# Side-chain choices for a nanobody against a RelE/ParE toxin

How does a binder grip a surface that mixes charged side chains, oily patches and exposed loop backbone? Each needs a different partner, and burying a polar group without one costs energy. That is the problem posed by this type II toxin-antitoxin system RelE/ParE family toxin from *Limosilactobacillus fermentum*.

Target: MEIILEKTTKPFFKKHAGSQALAKERIGAILEREQATGLTKVKLALRQPVAGRPCFELRCNLAKLGSVRVAFILDGQVARIWFISTSLQKATFTSEVSRVLREVSK

Starting nanobody: QLQLQESGPGLVKPSETLSLTCTVSGGSVSDGDYAWGWIRQPPGKGLEWIGHIFSGGYTIYNPSLENRVTISVDTSKNQFSLKLSSVTAADTAVYYCARHDLSPYRPVALADLYRGQGTLVTVSS

Predicted complex (target, then binder):
Amino acid sequence: MEIILEKTTKPFFKKHAGSQALAKERIGAILEREQATGLTKVKLALRQPVAGRPCFELRCNLAKLGSVRVAFILDGQVARIWFISTSLQKATFTSEVSRVLREVSK
Amino acid sequence: QLQLQESGPGLVKPSETLSLTCTVSGGSVSDGDYAWGWIRQPPGKGLEWIGHIFSGGYTIYNPSLENRVTISVDTSKNQFSLKLSSVTAADTAVYYCARHDLSPYRPVALADLYRGQGTLVTVSS
């Protein structure tokens, strides 16, 4: 599974320098398992599609950062990561993702 | 009351295309809260996910099958379908159509998806 970190994730990785490689590794491992088993353990991040595709959410442990929420789309064997946050509440995360995606679509 | 009913030939020859239809009643294939999909269980084996179709027509397939599988929806008939090409004896299984609730509080296993009663498809000369 190839992981592409979209521009919208730059603020997260600027704040948490040095965590890109770990994030790609951990997210990739989760998604390989989930794609083989039908993505039944991930949720929709938004009801609206992103670039014509379902926008999914997963939780990922990034060691010292703890658990993060990740918003992504799938394009074959490529996962495009649109947003990462340490927000613990789903509603807060959904609002953040919606806001980010509105800014990109301008 | 949601009902899912599989239909299609129970016998398919090797190298041909397996084709199944799922008729949905008591719900809508256009409901964006759900994905609609196919799973199968080969004799003596566990459940295997085949793929799902999402609202708007976007599909995601099991990578092991993706070059042979097509899932489509017919909203006018409230149906979705499976085509699996170039079948072999390894594709003999009970096939289930299923509904995946995209907003569950907790993840569910394939065995816990709401599904039809299943239909046996045998691939044999």
């Amino acid at each position: 599974m190839e992981i592409i970190l979209e521009k919208t994730t730059k603020p997260f990785f600027k704040k948490h320098a040095g965590s890109q490689a770990l994030a790609k590794e951990r997210i990739g491992a989760i998604l390989e398992r989930e794609q083989a088993t039908g993505l039944t353990k991930v949720k929709l991040a938004l009801r609206q599609p992103v670039a014509g595709r379902p926008c999914f959410e997963l939780r990922c442990n990034l060691a010292k950062l703890g658990s993060v929420r990740v918003a992504f789309i799938l394009d074959g064997q490529v996962a495009r990561i649109w947003f990462i946050s340490t927000s613990l509440q789903k509603a807060t995360f959904t609002s953040e993702v919606s806001r980010v995606l509105r800014e990109v679509s301008k | 009351q949601l009902q899912l009913q599989e239909s299609g030939p129970g016998l398919v020859k090797p190298s041909e295309t397996l084709s199944l239809t799922c008729t949905v009643s008591g719900g809508s294939v256009s409901d964006g809260d759900y994905a609609w999909g196919w799973i199968r269980q080969p004799p003596g084996k566990g459940l295997e996910w085949i793929g799902h179709i999402f609202s708007g027509g976007y599909t995601i397939y099991n990578p092991s099958l993706e070059n042979r599988v097509t899932i489509s929806v017919d909203t006018s008939k409230n149906q979705f379908s499976l085509k699996l090409s170039s079948v072999t004896a390894a594709d003999t299984a009970v096939y289930y159509c299923a509904r995946h609730d995209l907003s569950p509080y907790r993840p569910v296993a394939l065995a816990d998806l709401y599904r039809g009663q299943g239909t046996l498809v045998t691939v044999s000369s």

All structures and outcomes here are computed predictions about the interface, not measurements. Each candidate is compared with the baseline, the best design so far. Numbering runs sequentially along each chain, not by an antibody scheme, and residues belong to the nanobody unless marked as the target's.

## Proline 107 to arginine

Q: In short, what is this replacement's expected effect on binding?

A: Essentially none is expected. Pro107, in the CDR3 loop, grazes target Thr40 and Lys41. Arginine rests against that lysine and hydrogen-bonds to its backbone, but restraining a flexible side chain may cancel the gain. Proline stays.

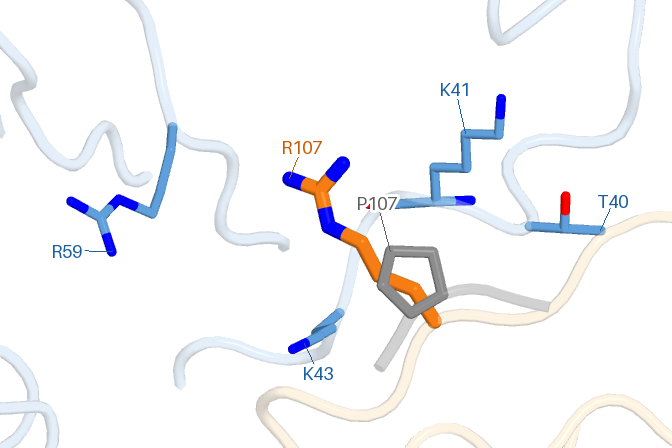
Proline 107 to arginine, with the old side chain gray, the new one orange, and target Thr40, Lys41, Lys43 and Arg59 blue. Dashes in these pictures mark polar contacts in a single prediction; the text counts only contacts that most of the models share.

## Aspartate 33 to phenylalanine

Q: Is it true that this replacement leaves binding unaffected?

A: No, predicted binding drops. Asp33 in CDR1 forms a salt bridge with target Arg47, which an uncharged ring cannot do. The candidate cannot be placed reliably on the target, and aspartate stays.

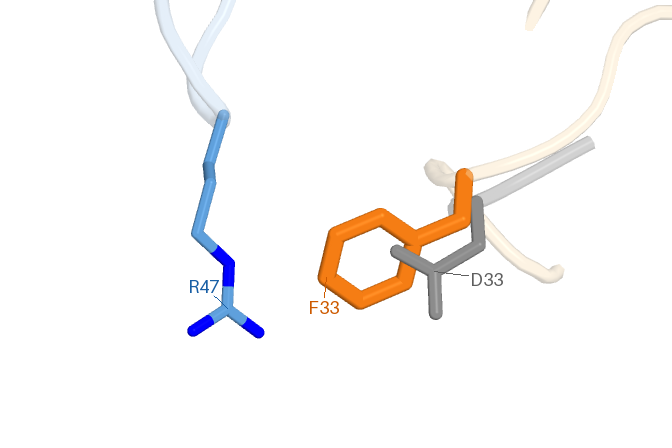
Aspartate 33 to phenylalanine, with target Arg47.

## Serine 103 to isoleucine and tyrosine 105 to aspartate

Q: My budget only covers improvements. Does this pair qualify?

A: It qualifies; predicted binding rises sharply. In CDR3, Ser103 has no steady partner, whereas isoleucine lies against target Arg47. Tyr105 only brushes target Lys43, whereas aspartate forms salt bridges with target Arg59 and Arg69, which probably outweigh repulsion from target Glu57 nearby.

Asp101 and Pro104 also gain backbone hydrogen bonds to target Lys43. The credit cannot be divided, and both replacements enter the baseline.

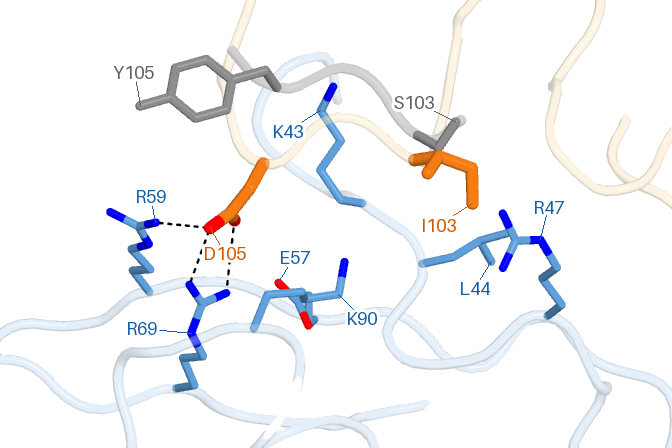
Serine 103 to isoleucine and tyrosine 105 to aspartate, with target Lys43, Arg47, Glu57, Arg59 and Arg69.

## Histidine 100 to threonine and aspartate 101 to glutamate

Q: What does this pair do to the strength of the complex?

A: It weakens the modelled complex. In CDR3, His100 sits against target Thr40, and Asp101 makes a backbone hydrogen bond to target Lys43. Neither the shorter threonine nor the longer glutamate holds a steady contact. The nanobody shifts, and Trp49 and Ile60 leave target Leu39. The baseline stands.

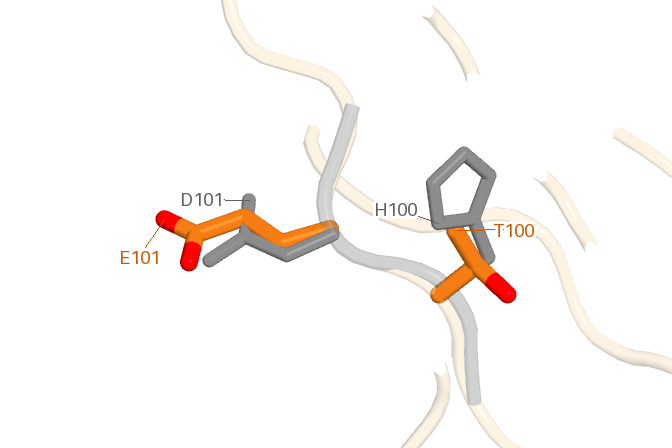
Histidine 100 to threonine and aspartate 101 to glutamate, with the old binder overlaid on the new pose.

## Aspartate 33 to asparagine and alanine 109 to methionine

Q: Briefly, what effect should we expect from these replacements?

A: They are expected to diminish binding greatly, and neither is kept. Asparagine resembles aspartate but lacks the charge that pairs with target Arg47. Methionine adds bulk in CDR3, where Ala109 skims target Thr40. No dependable bound arrangement emerges, and either change could be responsible.

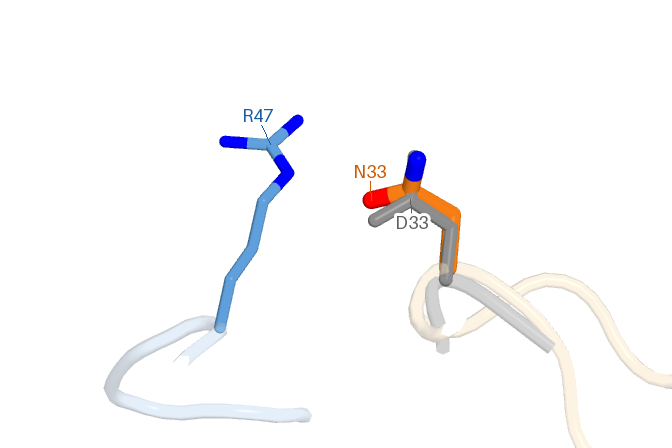
Aspartate 33 to asparagine, overlaid on the earlier pose, with target Arg47.

## Arginine 106 to valine

Q: Would binding be unaffected by this replacement?

A: Yes, predicted binding is essentially unaffected. Both residues hydrogen-bond to target Lys43 through the CDR3 backbone, which may explain why the side chain matters little. Arginine stays.

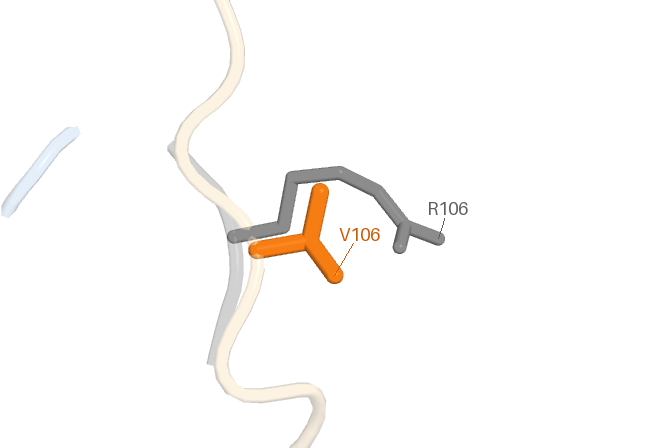
Arginine 106 to valine in close-up.

## Leucine 102 to isoleucine and leucine 110 to isoleucine

Q: I can only afford better binders. Does this pair qualify?

A: It doesn't; predicted binding falls steeply. In CDR3, Leu102 nestles against target Leu44, and their backbones share a hydrogen bond. Leu110 only grazes target Thr37 and Thr40. Isoleucine branches closer to the backbone and might disturb the pairing at 102, but the candidate's placement is too uncertain to tell. Both leucines stay.

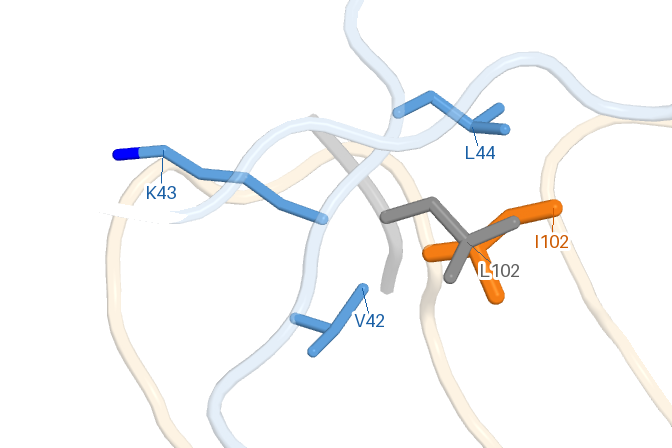
Leucine 102 to isoleucine, with target Val42, Lys43 and Leu44.

## Histidine 100 to arginine

Q: What happens to the strength of the complex?

A: It is predicted to weaken. Histidine leans on target Thr40, while arginine hydrogen-bonds to the backbone of target Gly38, Leu39 and Val42. However, Asp101 loses its bond to target Lys43, and Asp105 its salt bridge with target Arg59. Fitting the longer side chain seems to unsettle the rest of CDR3. Histidine stays.

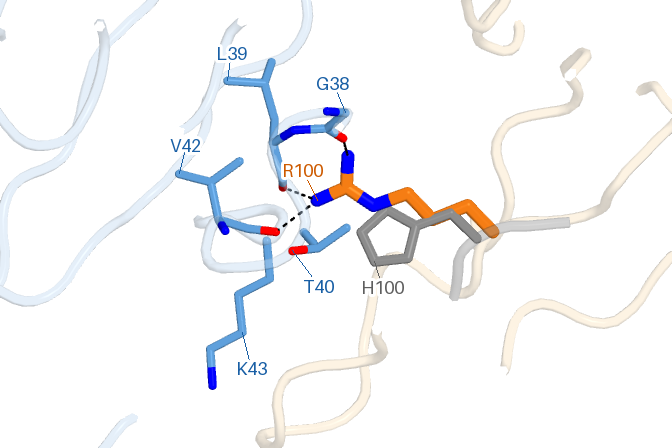
Histidine 100 to arginine, with target Gly38, Leu39, Thr40, Val42 and Lys43.

## Valine 108 to serine and leucine 113 to asparagine

Q: What is this pair's expected effect?

A: It is expected to diminish binding. Both original CDR3 residues press against target Thr40, and Val108 adds a backbone hydrogen bond to it. Serine makes no lasting contact and asparagine hardly reaches, suggesting that this threonine prefers nonpolar neighbours. Neither replacement is kept.

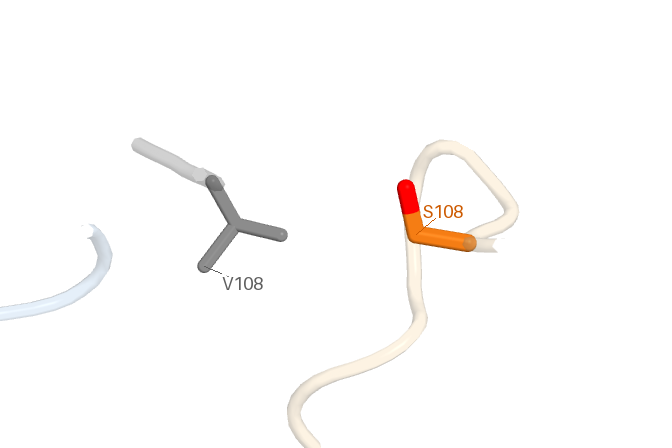
Valine 108 to serine, with the old binder overlaid on the new pose.

## Leucine 110 to aspartate and leucine 113 to glutamate

Q: Is it true that these replacements make no difference?

A: No, computed binding drops. Leu110 lightly touches target Thr37 and Thr40, and Leu113 rests on the latter. Neither acid finds a steady partner, perhaps because carboxylates prefer water. Asp112 gains a salt bridge with target Lys43, but Pro104 and Arg106 lose their backbone bonds to it. The baseline stands.

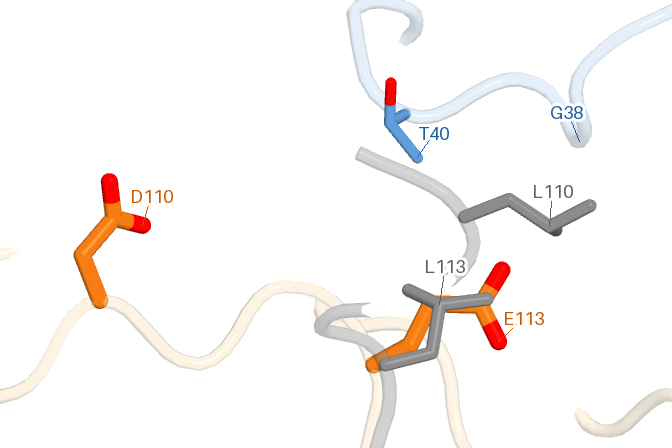
Leucine 110 to aspartate and leucine 113 to glutamate, overlaid in the new pose, with target Gly38 and Thr40.

## Phenylalanine 54 to tyrosine

Q: If I fund only gains in binding, does this replacement qualify?

A: It qualifies; predicted binding goes up. In CDR2, either ring lies against target Pro54 and Phe56. The added hydroxyl shows no new bond, so the contacts don't explain the gain. Tyr54 joins the baseline.

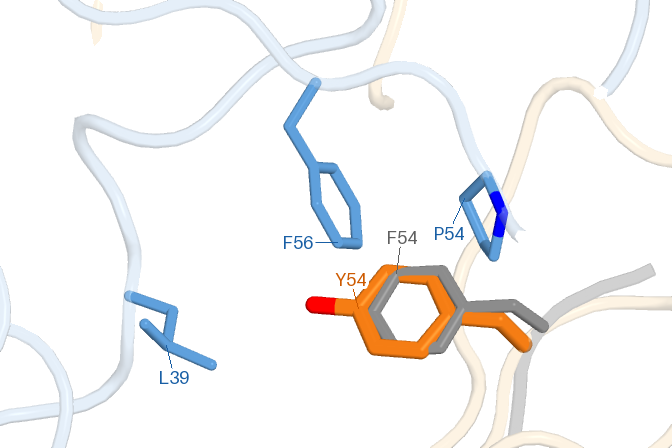
Phenylalanine 54 to tyrosine, with target Leu39, Pro54 and Phe56.

## Aspartate 105 to tryptophan and alanine 109 to serine

Q: How does this pair affect the strength of the complex?

A: It greatly weakens the modelled complex. Tryptophan spreads across target Lys41, Val42 and Lys43 and hydrogen-bonds to the valine's backbone, but gives up aspartate's salt bridges with target Arg59 and Arg69. Serine, like alanine, just skims target Thr40. The lost charge is a likely cause, though serine may contribute. Neither is kept.

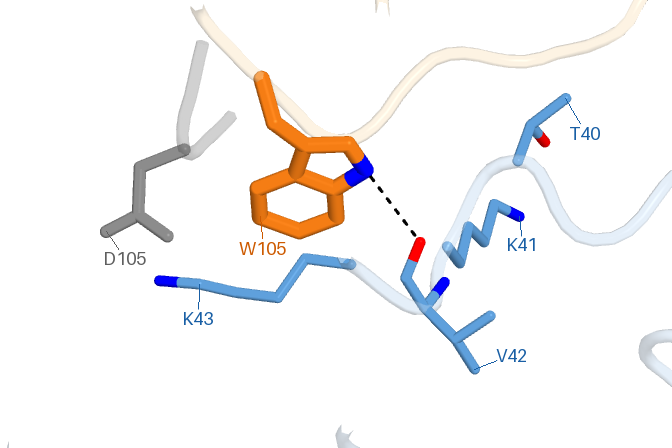
Aspartate 105 to tryptophan, overlaid in the new pose, with target Thr40, Lys41, Val42 and Lys43.

## Alanine 109 to threonine

Q: A short answer, please: what is the expected effect?

A: It is expected to diminish binding. Both residues scarcely reach target Thr40, yet with threonine, Asp101 loses its bond to target Lys43 and Ile103 leaves target Arg47. A larger, branched side chain may alter how CDR3 sits. Alanine stays.

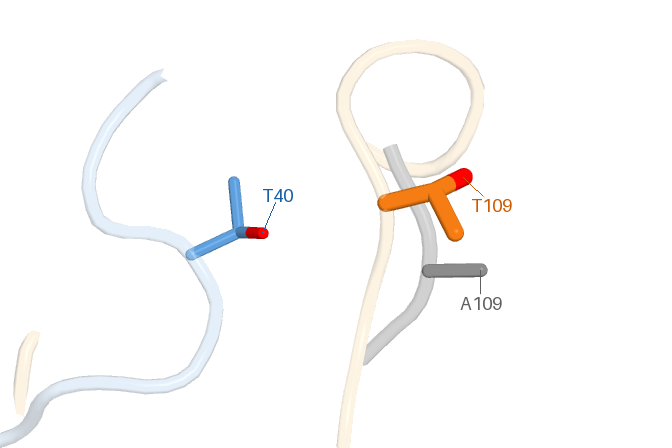
Alanine 109 to threonine, with target Thr40.

## Glycine 32 to valine and proline 104 to serine

Q: Does this pair leave binding as it is?

A: No, predicted binding rises. Gly32 in CDR1 only brushes target Leu44, while valine offers a nonpolar surface to target Arg47. In CDR3, serine keeps proline's backbone hydrogen bond to target Lys43. The new packing is a plausible cause, but neither replacement is tested alone. Both enter the baseline.

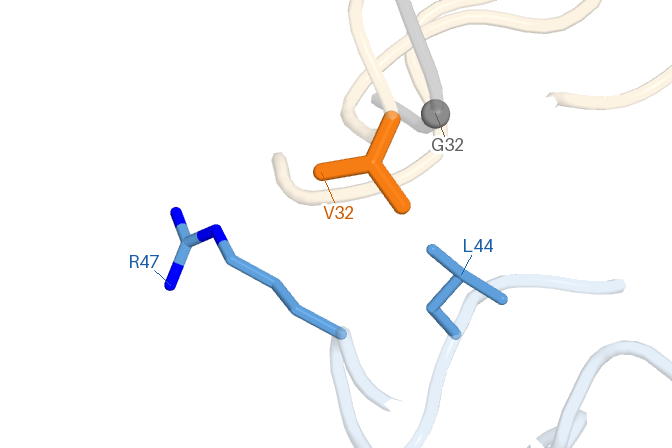
Glycine 32 to valine, with target Leu44 and Arg47.

## Arginine 106 to lysine

Q: With money only for improvements, does this replacement qualify?

A: It doesn't; predicted binding is flat. Lysine preserves the backbone hydrogen bond to target Lys43, as valine does, again suggesting that the main chain does the work here. Arginine stays.

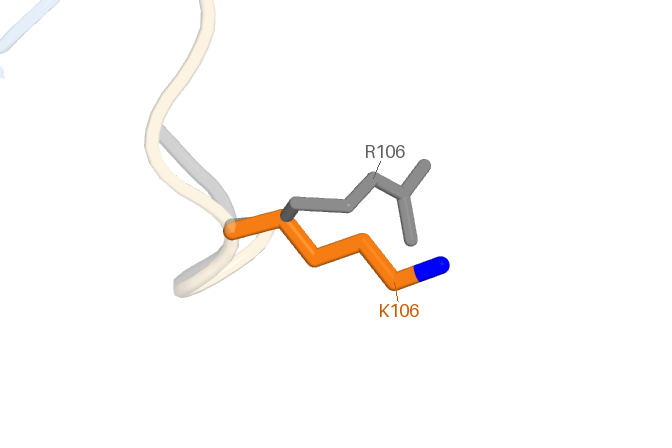
Arginine 106 to lysine in close-up.

## Leucine 102 to tyrosine and aspartate 105 to isoleucine

Q: What do these replacements do to the complex?

A: They are predicted to weaken it severely. Tyrosine retains leucine's contacts with target Leu44 and also reaches target Val42, Lys43 and Phe56. Isoleucine merely grazes target Lys43, forfeiting aspartate's salt bridges and its contact with target Lys90. The lost charge is again suspect, although the bulkier tyrosine may share the blame. Neither is kept.

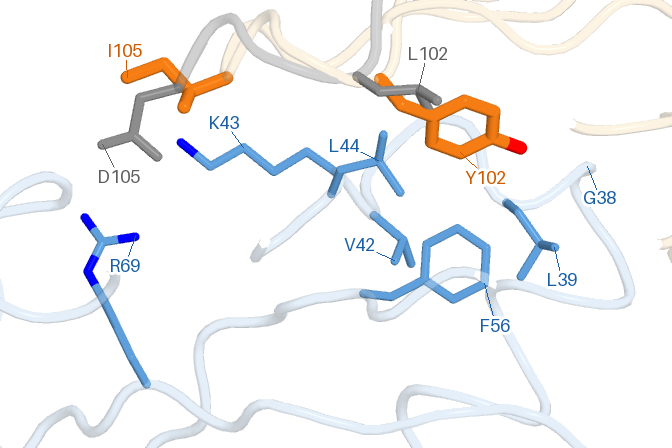
Leucine 102 to tyrosine and aspartate 105 to isoleucine, with target Val42, Lys43, Leu44, Phe56 and Arg69.

## What this target wants

The best design carries Val32, Tyr54, Ile103, Ser104 and Asp105. It is predicted to bind far better than the start, with a confidently modelled interface.

Final nanobody: QLQLQESGPGLVKPSETLSLTCTVSGGSVSDVDYAWGWIRQPPGKGLEWIGHIYSGGYTIYNPSLENRVTISVDTSKNQFSLKLSSVTAADTAVYYCARHDLISDRPVALADLYRGQGTLVTVSS

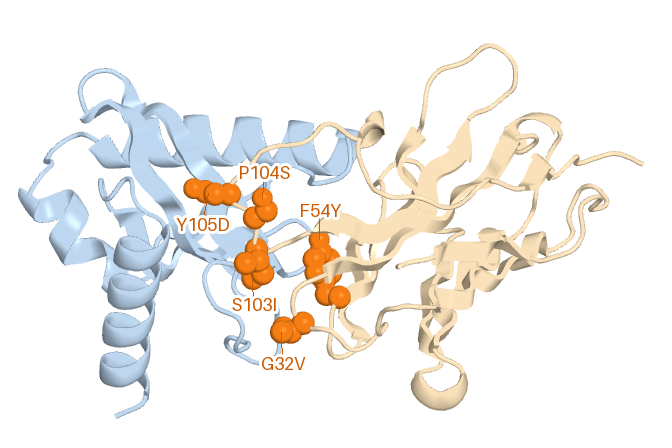
The final complex, with the target pale blue, the binder pale orange, and side chains that differ from the start as orange spheres.

The predictions favor aspartates facing the target's arginines: Asp33 for target Arg47, and Asp105 for target Arg59 and Arg69. They also favor nonpolar packing, with Val32 and Ile103 on target Arg47, Leu102 on target Leu44, and Val108 and Leu113 by target Thr40. Tyr54 is preferred over phenylalanine against target Pro54 and Phe56, within a patch completed by the untested Trp49, Tyr58, Ile60 and Pro63.

CDR3 holds the target's Leu39 to Leu44 loop through His100 and backbone hydrogen bonds, and appears to do best with a small alanine at 109. Positions 106 and 107 tolerate the replacements tried. The predictions argue against neutralizing Asp33 or Asp105, making the side chains at 108, 110 and 113 polar, or adding local contacts at the expense of those along the rest of CDR3.